Stepwise mutation of an antibody Fv against an acyl carrier protein

The target is an acyl carrier protein from Actinomycetes, possibly one domain of a longer chain: MTVRDELAALVSAASDGEVSRAEVLAADSLPDIGVTSLTILRLVDAVEDRYGLALDLDADATFLHTLDGLVEHVTARADQR
The starting binder is an antibody Fv, with VH and VL each numbered sequentially from their first residue: VH: QVQLVQSGAEVKKPGSSVKVSCKASGGIFGIAFISWVRQAPGQGLEWMGWILPVLGTTNYAQKFQGRVIITADESSNTAYMELNSLKSEDTAVYYCAKLVGRVRLPGLRIRLGEFDIWGQGTMVTVSS VL: DIVLTQTPLSLPVSLGDQASISCRSSQSVVHSDGINALHWYLQKPGQSPKLLIYKASNRASGVPDRFSGSGSGTDFTLKISRVEAEDLGVYFCSQSFRPSSITFGAGTKLELK

Predicted structure:
């Protein structure tokens, strides 16, 4: 299972399944497919727990709006270990 | 890039209330802590409180507890600060600012950081 | 509340001088993981405050490297290696150690002699 597949599953789980894994993998923008700010807040916890990371939600948290942004942030921080 | 734009200057009488708005653009409004800080003319900075919009959770400085109400509307990306029972000592510039912070949902554990983005300020004058 | 004491309150300088501003906290503001919840802001005349240094020693985006922050726990210092005209204004330290209470120092006015 790729990091991309894992993150898509985490997004879906954070939405309580209201957004499917397949929808996440196909989406350009998570808000456009109904991912809410509450889902994003839960997603941050899930990502930090899964990957043992501390995400910095500073001035620009918009990386959380796309699966690509999530993959980039997780991958970059894994490389820094 | 987050930007914060505040409502215009206000002139108020003692005993009245004021409600200042702060519209955010960029970022993710629901998960951003929005804070209010005031500065009386020639004086220092004074924190009033913050809100986390998605949860509606607030904290107020003890000095303002009972007089300040901070609210947020995710549909318009706008936070509000209402200060009641105004006195001449409340004459100040009121700033909204984005407060860096992190919340963990089980237990509502919060750690705060810095004010990274500030609004332009709203002058509120309280005079008879 | 955690009281922040800034010294000096007024700092007259000539352009090109080194400047040093102290912020002393009445209680420790370092978390158990070593992160200091102590930040510095510059407010130029007629402007909103702007973030300068966060978490004791990190420069905000666009802040020149002549600015540096140091310290941990209760004693913090902001240094400017060569003061320029654009650095004039009021410097505030602030702490955010507890979510229920954020406080500011009284400010240090950096001004020409």
The structures and the binding effects described here are all computed; none has been measured.

The first step joins two VH mutations, G30A in CDR-H1 and L105I in CDR-H3. The complex formed by the target and the binder bearing G30A/L105I is predicted to be looser than with the parent sequence, which stays as it is. Ala30 remains only lightly in touch with target Ser37, as Gly30 was. Ile105 keeps both the contact with target Leu41 and the backbone hydrogen bond to target Asp45. Elsewhere, VH Ile28 loses target Ile40, and VH Asp116 now lies close to target Asp58, where two negative charges probably repel. VH Lys98 gains a salt bridge with that same aspartate. The two mutations cannot be separated here.

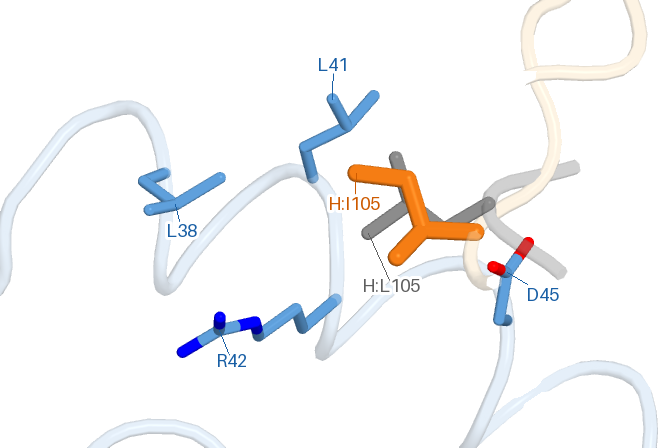
Close-up of L105I in VH, with the old side chain gray, the new one orange, and target residues Leu38, Leu41, Arg42 and Asp45 blue. Here and below, any dashes link polar atoms that lie close in one sampled model; the discussion ignores those that don't recur across predictions.

The next step is I31F, in CDR-H1 of VH. Binding to the target under I31F is predicted to be severely impaired, so the parent sequence is kept. Ile31 rests against target Leu41, a hydrophobic residue on a helix. Phe31 cannot be placed reliably in the model, so its contacts are unknown. Both side chains are hydrophobic, which suggests that the larger aromatic ring is simply too big for this spot.

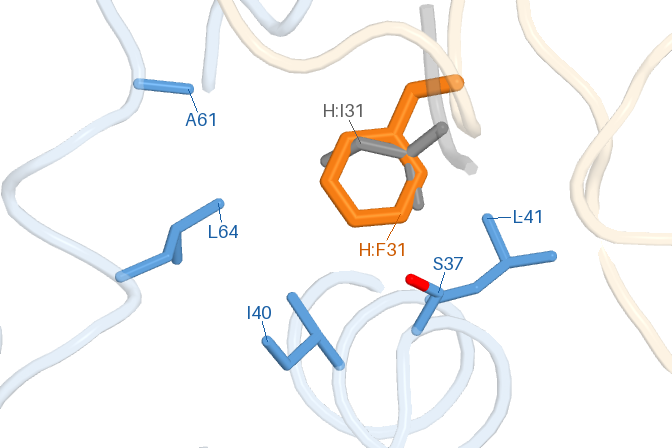
Close-up of I31F in VH, with target residues Ser37, Ile40, Leu41, Ala61 and Leu64.

Two CDR-H3 mutations come together next, G101E and L105F. G101E/L105F makes the predicted binding much weaker, and neither mutation is carried forward. Phe105 actually touches more of the target than Leu105 does, adding Arg42 and Asp45 to Leu41, and it keeps the backbone hydrogen bond to Asp45. Glu101 comes only lightly near target Leu57. Meanwhile VH Leu55 loses target Leu41, and VH Arg102 loses its salt bridge with target Asp45. A new acid facing a target rich in acids may be part of the cost, but the pair leaves the blame undivided.

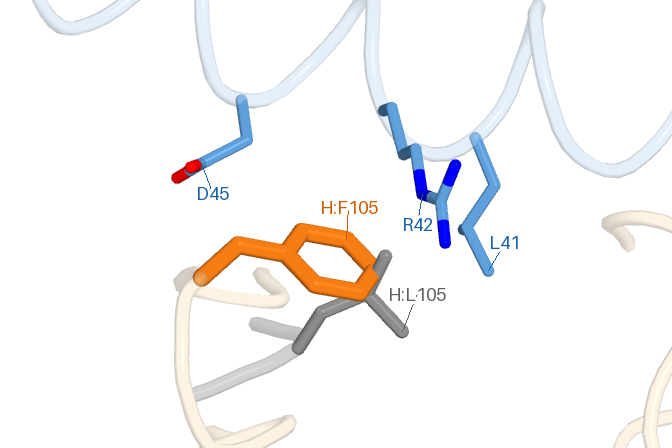
Close-up of L105F in VH, with target residues Leu41, Arg42 and Asp45.

E114Q, late in CDR-H3, follows. The E114Q variant is set against the parent sequence, and its predicted binding to the target is found to be superior; Gln114 joins the parent sequence from here on. Glu114 has no lasting contact with the target, and Gln114 makes only a slight one, with target Asp58. The likely benefit is electrostatic: the mutation removes a negative charge close to an aspartate while keeping a polar side chain of similar size.

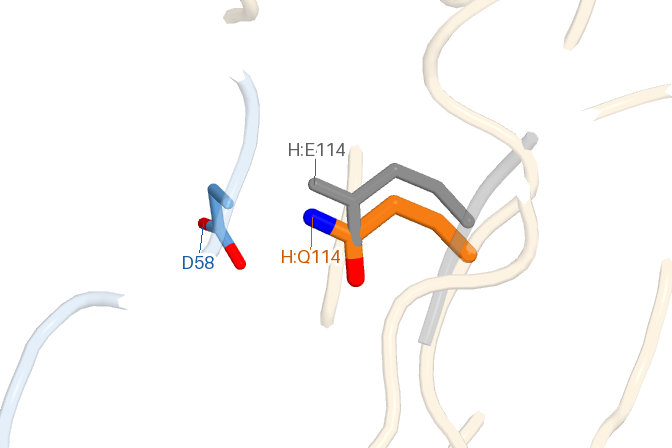
Close-up of E114Q in VH, with target residue Asp58.

The next step is I28L, in CDR-H1. In the run's predictions, I28L appears to compromise binding, and the parent sequence keeps its isoleucine. Ile28 touches target Ile40, Ala61, Leu64 and His65, whereas Leu28 holds on to only Leu64 and His65. VH Lys98 gains a hydrogen bond to the backbone of target Leu57, which evidently does not make up the difference. The two side chains are equally greasy and differ in shape, so the lost hydrophobic contact is the probable reason.

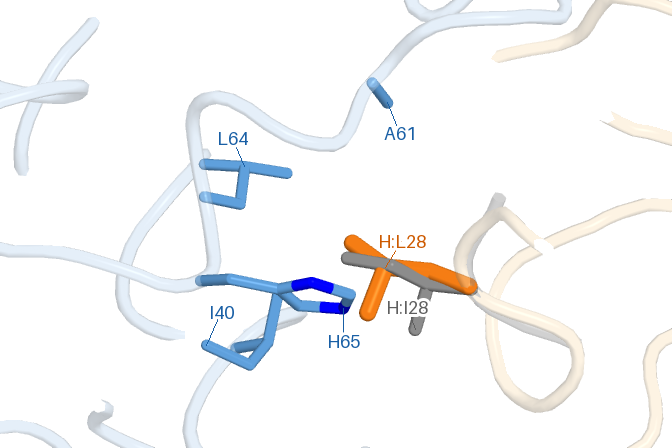
Close-up of I28L in VH, with target residues Ile40, Ala61, Leu64 and His65.

K98H then changes the start of CDR-H3. The complex formed by the target and the binder bearing K98H is likely no different in strength from that of the parent sequence, by prediction, and the lysine stays. The side chain of Lys98 hydrogen-bonds to the backbone of target Asp58. His98 gives that up but lies against Asp58 and Ala59 of the target. VH Val2 also reaches target Ala59, and VL Lys55 forms a salt bridge with target Asp56. These gains plausibly offset the lost hydrogen bond.

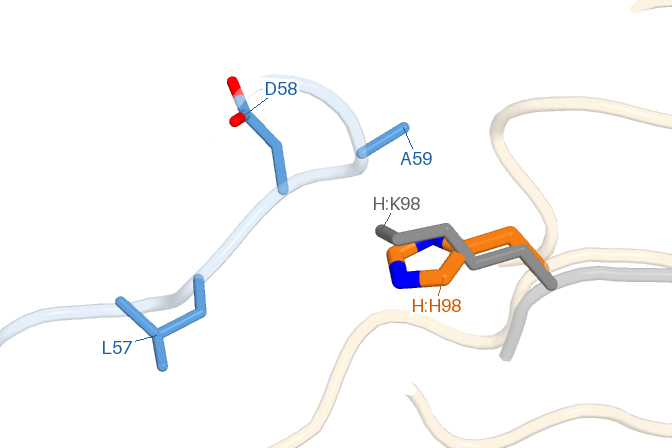
Close-up of K98H in VH, with target residues Leu57, Asp58 and Ala59.

The following step pairs G30R in CDR-H1 with V103M in CDR-H3. Binding to the target under G30R/V103M is predicted to be severely impaired, and the parent sequence is unchanged. Gly30 only grazes target Ser37, while Val103 sits against target Leu41. Neither Arg30 nor Met103 can be placed reliably, so the contacts give no explanation, and the pair alone does not show which mutation does the damage.

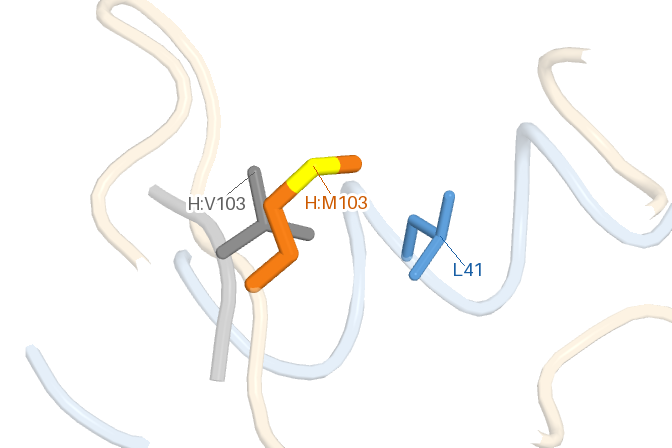
Close-up of V103M in VH, with target residue Leu41.

G30R is next tried by itself. G30R makes the predicted binding much weaker, and glycine remains in the parent sequence. Arg30 again has no reliable position in the model. This step shows that the arginine is enough to cause a large predicted loss, which leaves the effect of V103M unknown. A long, charged side chain probably does not fit where glycine has none, even though the target is acidic elsewhere.

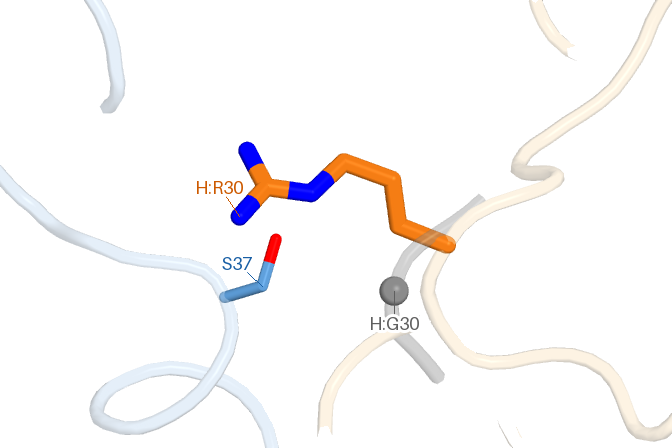
Close-up of G30R in VH, with target residue Ser37.

Another pair follows, I28T in CDR-H1 and K98R in CDR-H3. The I28T/K98R variant is set against the parent sequence, and its predicted binding to the target is found to be inferior, so neither mutation is kept. Thr28 makes a hydrogen bond to target His65 but loses the hydrophobic contacts of Ile28 with Ile40, Ala61 and Leu64. Arg98 only brushes target Asp58, Ala59 and Asp60, without the backbone hydrogen bond that Lys98 makes. Swapping a greasy residue for a polar one likely costs something at position 28, though the share of each mutation is unresolved.

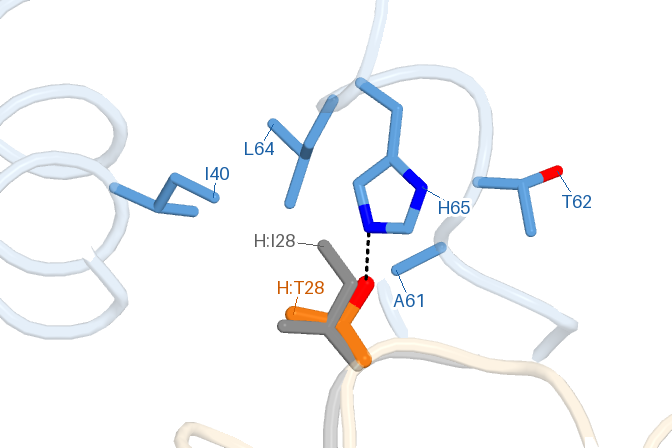
Close-up of I28T in VH, with target residues Ile40, Ala61, Thr62, Leu64 and His65.

V100K, in CDR-H3, comes next. In the run's predictions, V100K appears to compromise binding badly, and the valine stays. Val100 lies against target Asp58. Lys100 keeps that contact and adds salt bridges with target Asp56 and Asp58, plus a hydrogen bond to the backbone of target Leu57. The only listed loss is the hydrogen bond from VH Lys98 to the backbone of Asp58. These contacts do not explain so large a drop; the lesson is that added salt bridges are no guarantee of a better predicted binder.

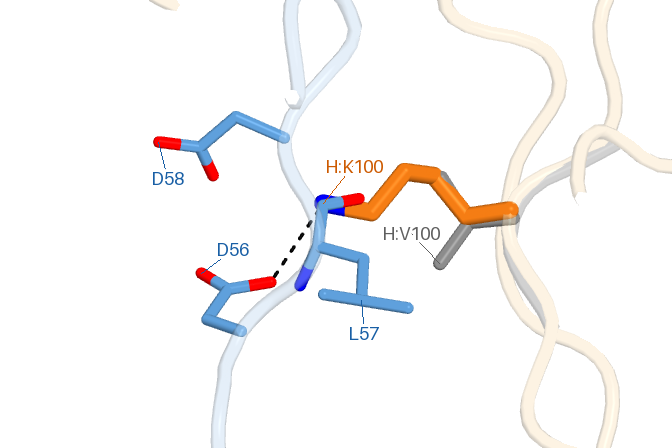
Close-up of V100K in VH, with target residues Asp56, Leu57 and Asp58.

The same loop then takes two mutations, V100Y and R102N. The complex formed by the target and the binder bearing V100Y/R102N is predicted to be far looser than with the parent sequence, which carries on unchanged. Arg102 has salt bridges with target Asp45 and Glu48 and also touches Val44; Asn102 has no lasting contact at all. Tyr100 loses target Asp58 and only skims Leu55, and VH Leu105 lets go of target Leu41. Losing a positive charge opposite two acids is a likely contributor, but the two mutations are not separated.

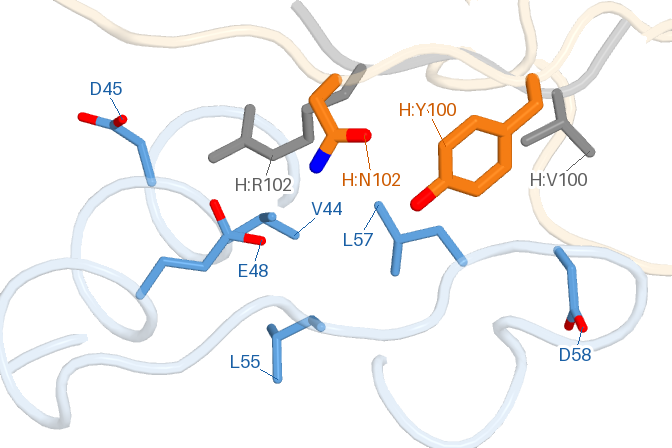
Close-up of R102N and V100Y in VH, with target residues Val44, Asp45, Glu48, Leu55, Leu57 and Asp58.

V54Y moves attention to CDR-H2. Binding to the target under V54Y is predicted to be severely impaired, and the parent sequence keeps its valine. Val54 sits against target Ser37 and Leu38. Tyr54 has no reliable position in the model, so its contacts cannot be read. The tyrosine is probably too large for this part of the interface.

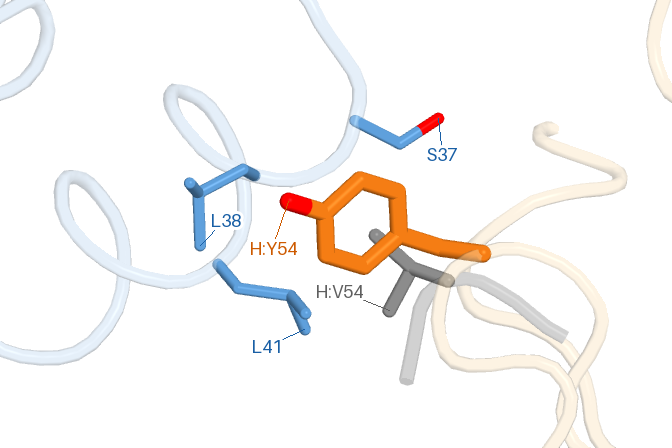
Close-up of V54Y in VH, with target residues Ser37, Leu38 and Leu41.

V54A tests the same position with a smaller residue. V54A makes the predicted binding stronger, and Ala54 enters the parent sequence alongside Gln114. Ala54 still touches target Ser37 and exchanges Leu38 for Leu41. VH Leu105 gives up its side-chain contact with Leu41 but keeps its backbone hydrogen bond to target Asp45. The gain suggests that a small side chain suits this site better than valine.

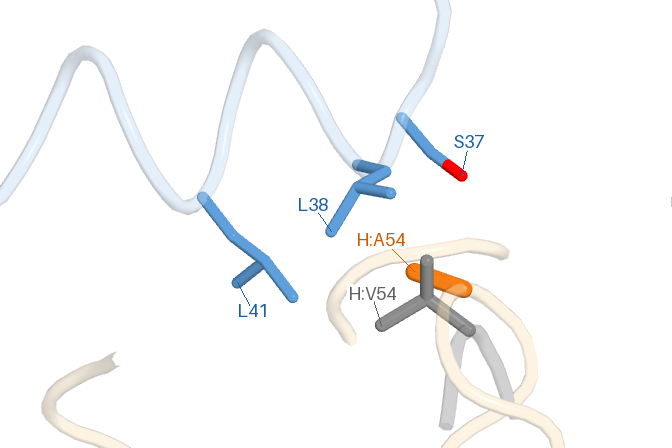
Close-up of V54A in VH, with target residues Ser37, Leu38 and Leu41.

The next step combines I31V in CDR-H1 with L105G in CDR-H3. The I31V/L105G variant is set against the parent sequence, and its predicted binding to the target is found to be far inferior; both mutations are dropped. Val31 holds the same target residues as Ile31, Ile40 and Leu41, and Gly105 retains the backbone hydrogen bond to Asp45. The losses lie nearby: VH Ala54 leaves target Leu41, and VH Arg102 loses its salt bridge with Asp45. VH Leu55 gains target Leu38, while VH Asp116 again sits near target Asp58. Removing the whole side chain at 105 may disturb the loop, but the pair does not prove it.

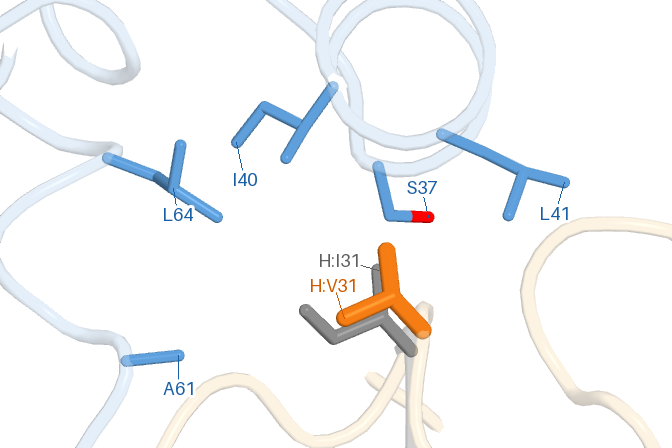
Close-up of I31V in VH, with target residues Ser37, Ile40, Leu41, Ala61 and Leu64.

R102V changes a CDR-H3 arginine on its own. In the run's predictions, R102V appears to compromise binding badly, and Arg102 stays. The salt bridges with target Asp45 and Glu48 vanish, leaving Val102 only a faint contact with Glu48. VH Arg104 also loses its salt bridge with target Asp49, Ile28 loses Thr62, and Ala54 loses Leu41; a new contact between VH Leu105 and target Arg42 does not compensate. An uncharged side chain cannot answer the acids here, which is the likely reason.

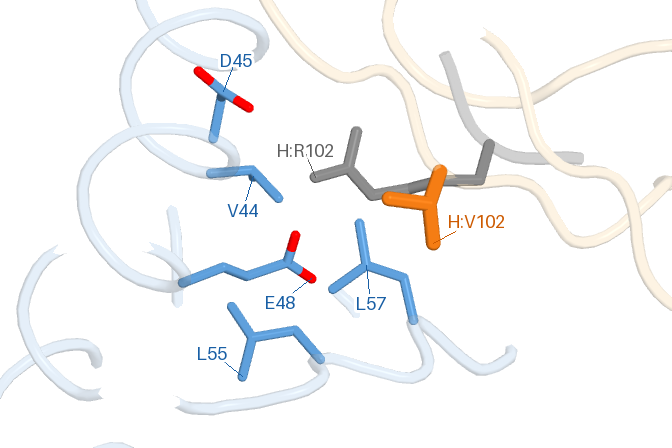
Close-up of R102V in VH, with target residues Val44, Asp45, Glu48, Leu55 and Leu57.

G30Q returns to CDR-H1. The complex formed by the target and the binder bearing G30Q is predicted to be far looser than with the parent sequence, and glycine is kept. Gln30 makes a fuller contact with target Ser37 than Gly30 does, so the contacts alone do not account for the result. As with arginine, the added bulk is the plausible problem.

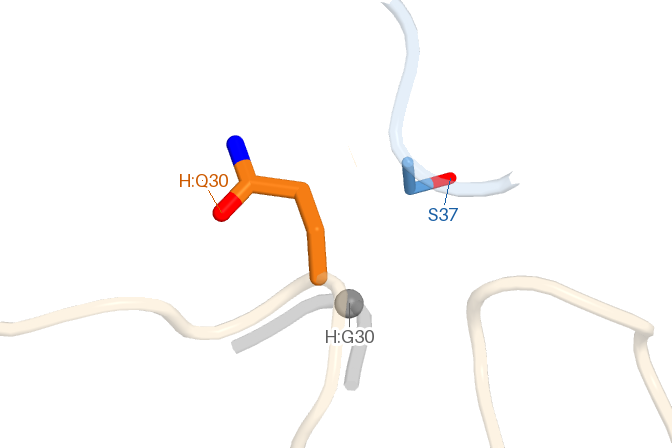
Close-up of G30Q in VH, with target residue Ser37.

A54S revisits CDR-H2. Binding to the target under A54S is predicted to be preserved, with no gain to carry forward, so alanine stays. Ser54 keeps target Ser37 but loses Leu41, while VH Ile31 picks up Ser37. Serine is nearly as small as alanine, which probably explains why it is tolerated.

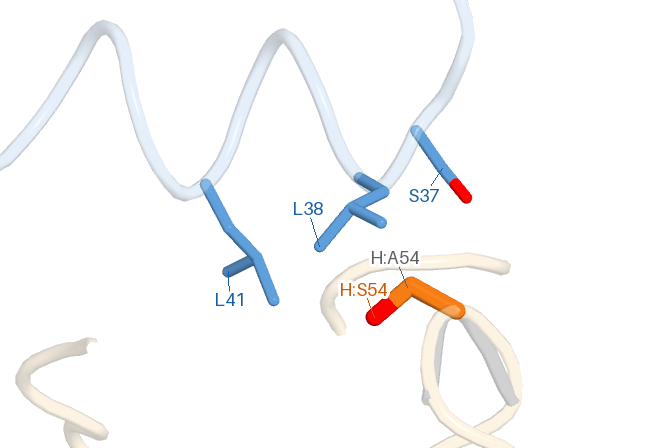
Close-up of A54S in VH, with target residues Ser37, Leu38 and Leu41.

The next step pairs I28L in CDR-H1 with D116Y at the end of CDR-H3. I28L/D116Y makes the predicted binding stronger, and both mutations enter the parent sequence. Leu28 keeps target Leu64 and His65 but gives up Ala61 and Thr62. Asp116 has no lasting contact, whereas Tyr116 lies against target Ala59 and Asp60 and hydrogen-bonds to Asp60. VH Val2 and Lys98 also reach Asp60, the lysine through a salt bridge, and Ile31 gains Ser37. Since I28L alone looks unfavorable in an earlier parent sequence, replacing the acid with a neutral aromatic is the likelier source of the gain, but D116Y is never tested alone.

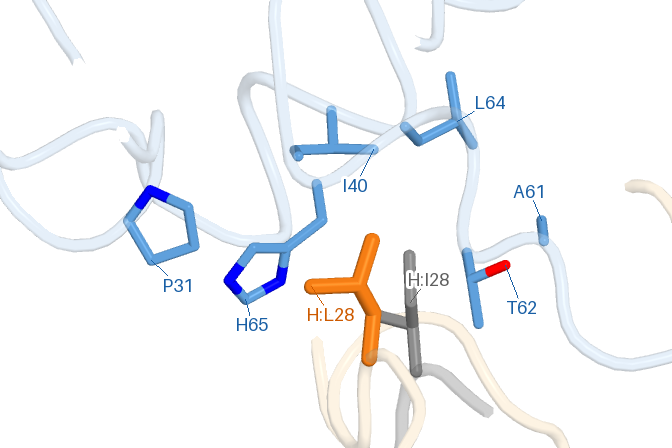
Close-up of I28L in VH, with target residues Pro31, Ile40, Ala61, Thr62, Leu64 and His65.

The best design overall carries I28L, V54A, E114Q and D116Y, all in VH, and is predicted to bind far better than the starting one: VH: QVQLVQSGAEVKKPGSSVKVSCKASGGLFGIAFISWVRQAPGQGLEWMGWILPALGTTNYAQKFQGRVIITADESSNTAYMELNSLKSEDTAVYYCAKLVGRVRLPGLRIRLGQFYIWGQGTMVTVSS VL: DIVLTQTPLSLPVSLGDQASISCRSSQSVVHSDGINALHWYLQKPGQSPKLLIYKASNRASGVPDRFSGSGSGTDFTLKISRVEAEDLGVYFCSQSFRPSSITFGAGTKLELK

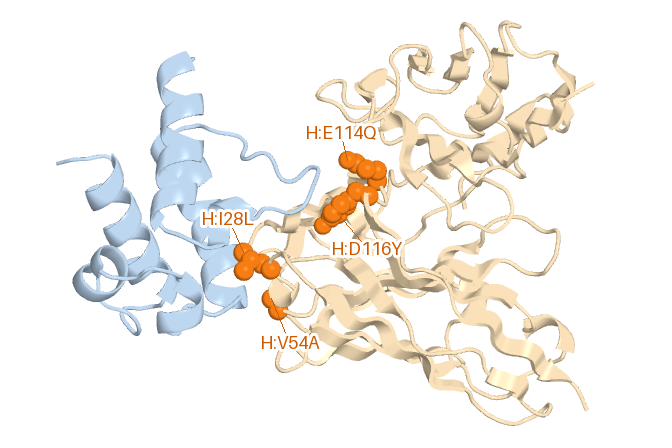
The whole final complex, with the target pale blue, the binder pale orange, and the side chains that differ from the start shown as orange spheres.

The predictions favor a binder that meets this target in two ways. Against its acids, they favor positive charge: Arg102 of VH faces target Asp45 and Glu48, and losing it alone is costly. Arg104 makes similar salt bridges with Asp45, Glu48 and Asp49, though it is never mutated. At 98, lysine and histidine look equivalent, while arginine is tried only beside I28T. Near target Asp58 and Asp60, neutral polar or aromatic residues look better than acids: Gln114 beats glutamate, and Tyr116 probably beats aspartate. Charge is not a cure-all, since Lys100 is predicted to do far worse than Val100 despite its new salt bridges.

Against the hydrophobic patch around target Leu41, the predictions favor side chains of the right size. Position 54 wants alanine or serine, not tyrosine. Position 31 suits isoleucine and not phenylalanine; valine is untested by itself. Position 30 is best left as glycine, because arginine and glutamine both look very harmful. Position 28 should stay hydrophobic, and isoleucine together with Tyr116 remains an untried combination. Leu105 is best kept, though each of its replacements is tested only with a partner. In short, avoid bulk at 30, 31 and 54, and avoid new acids facing an already acidic target.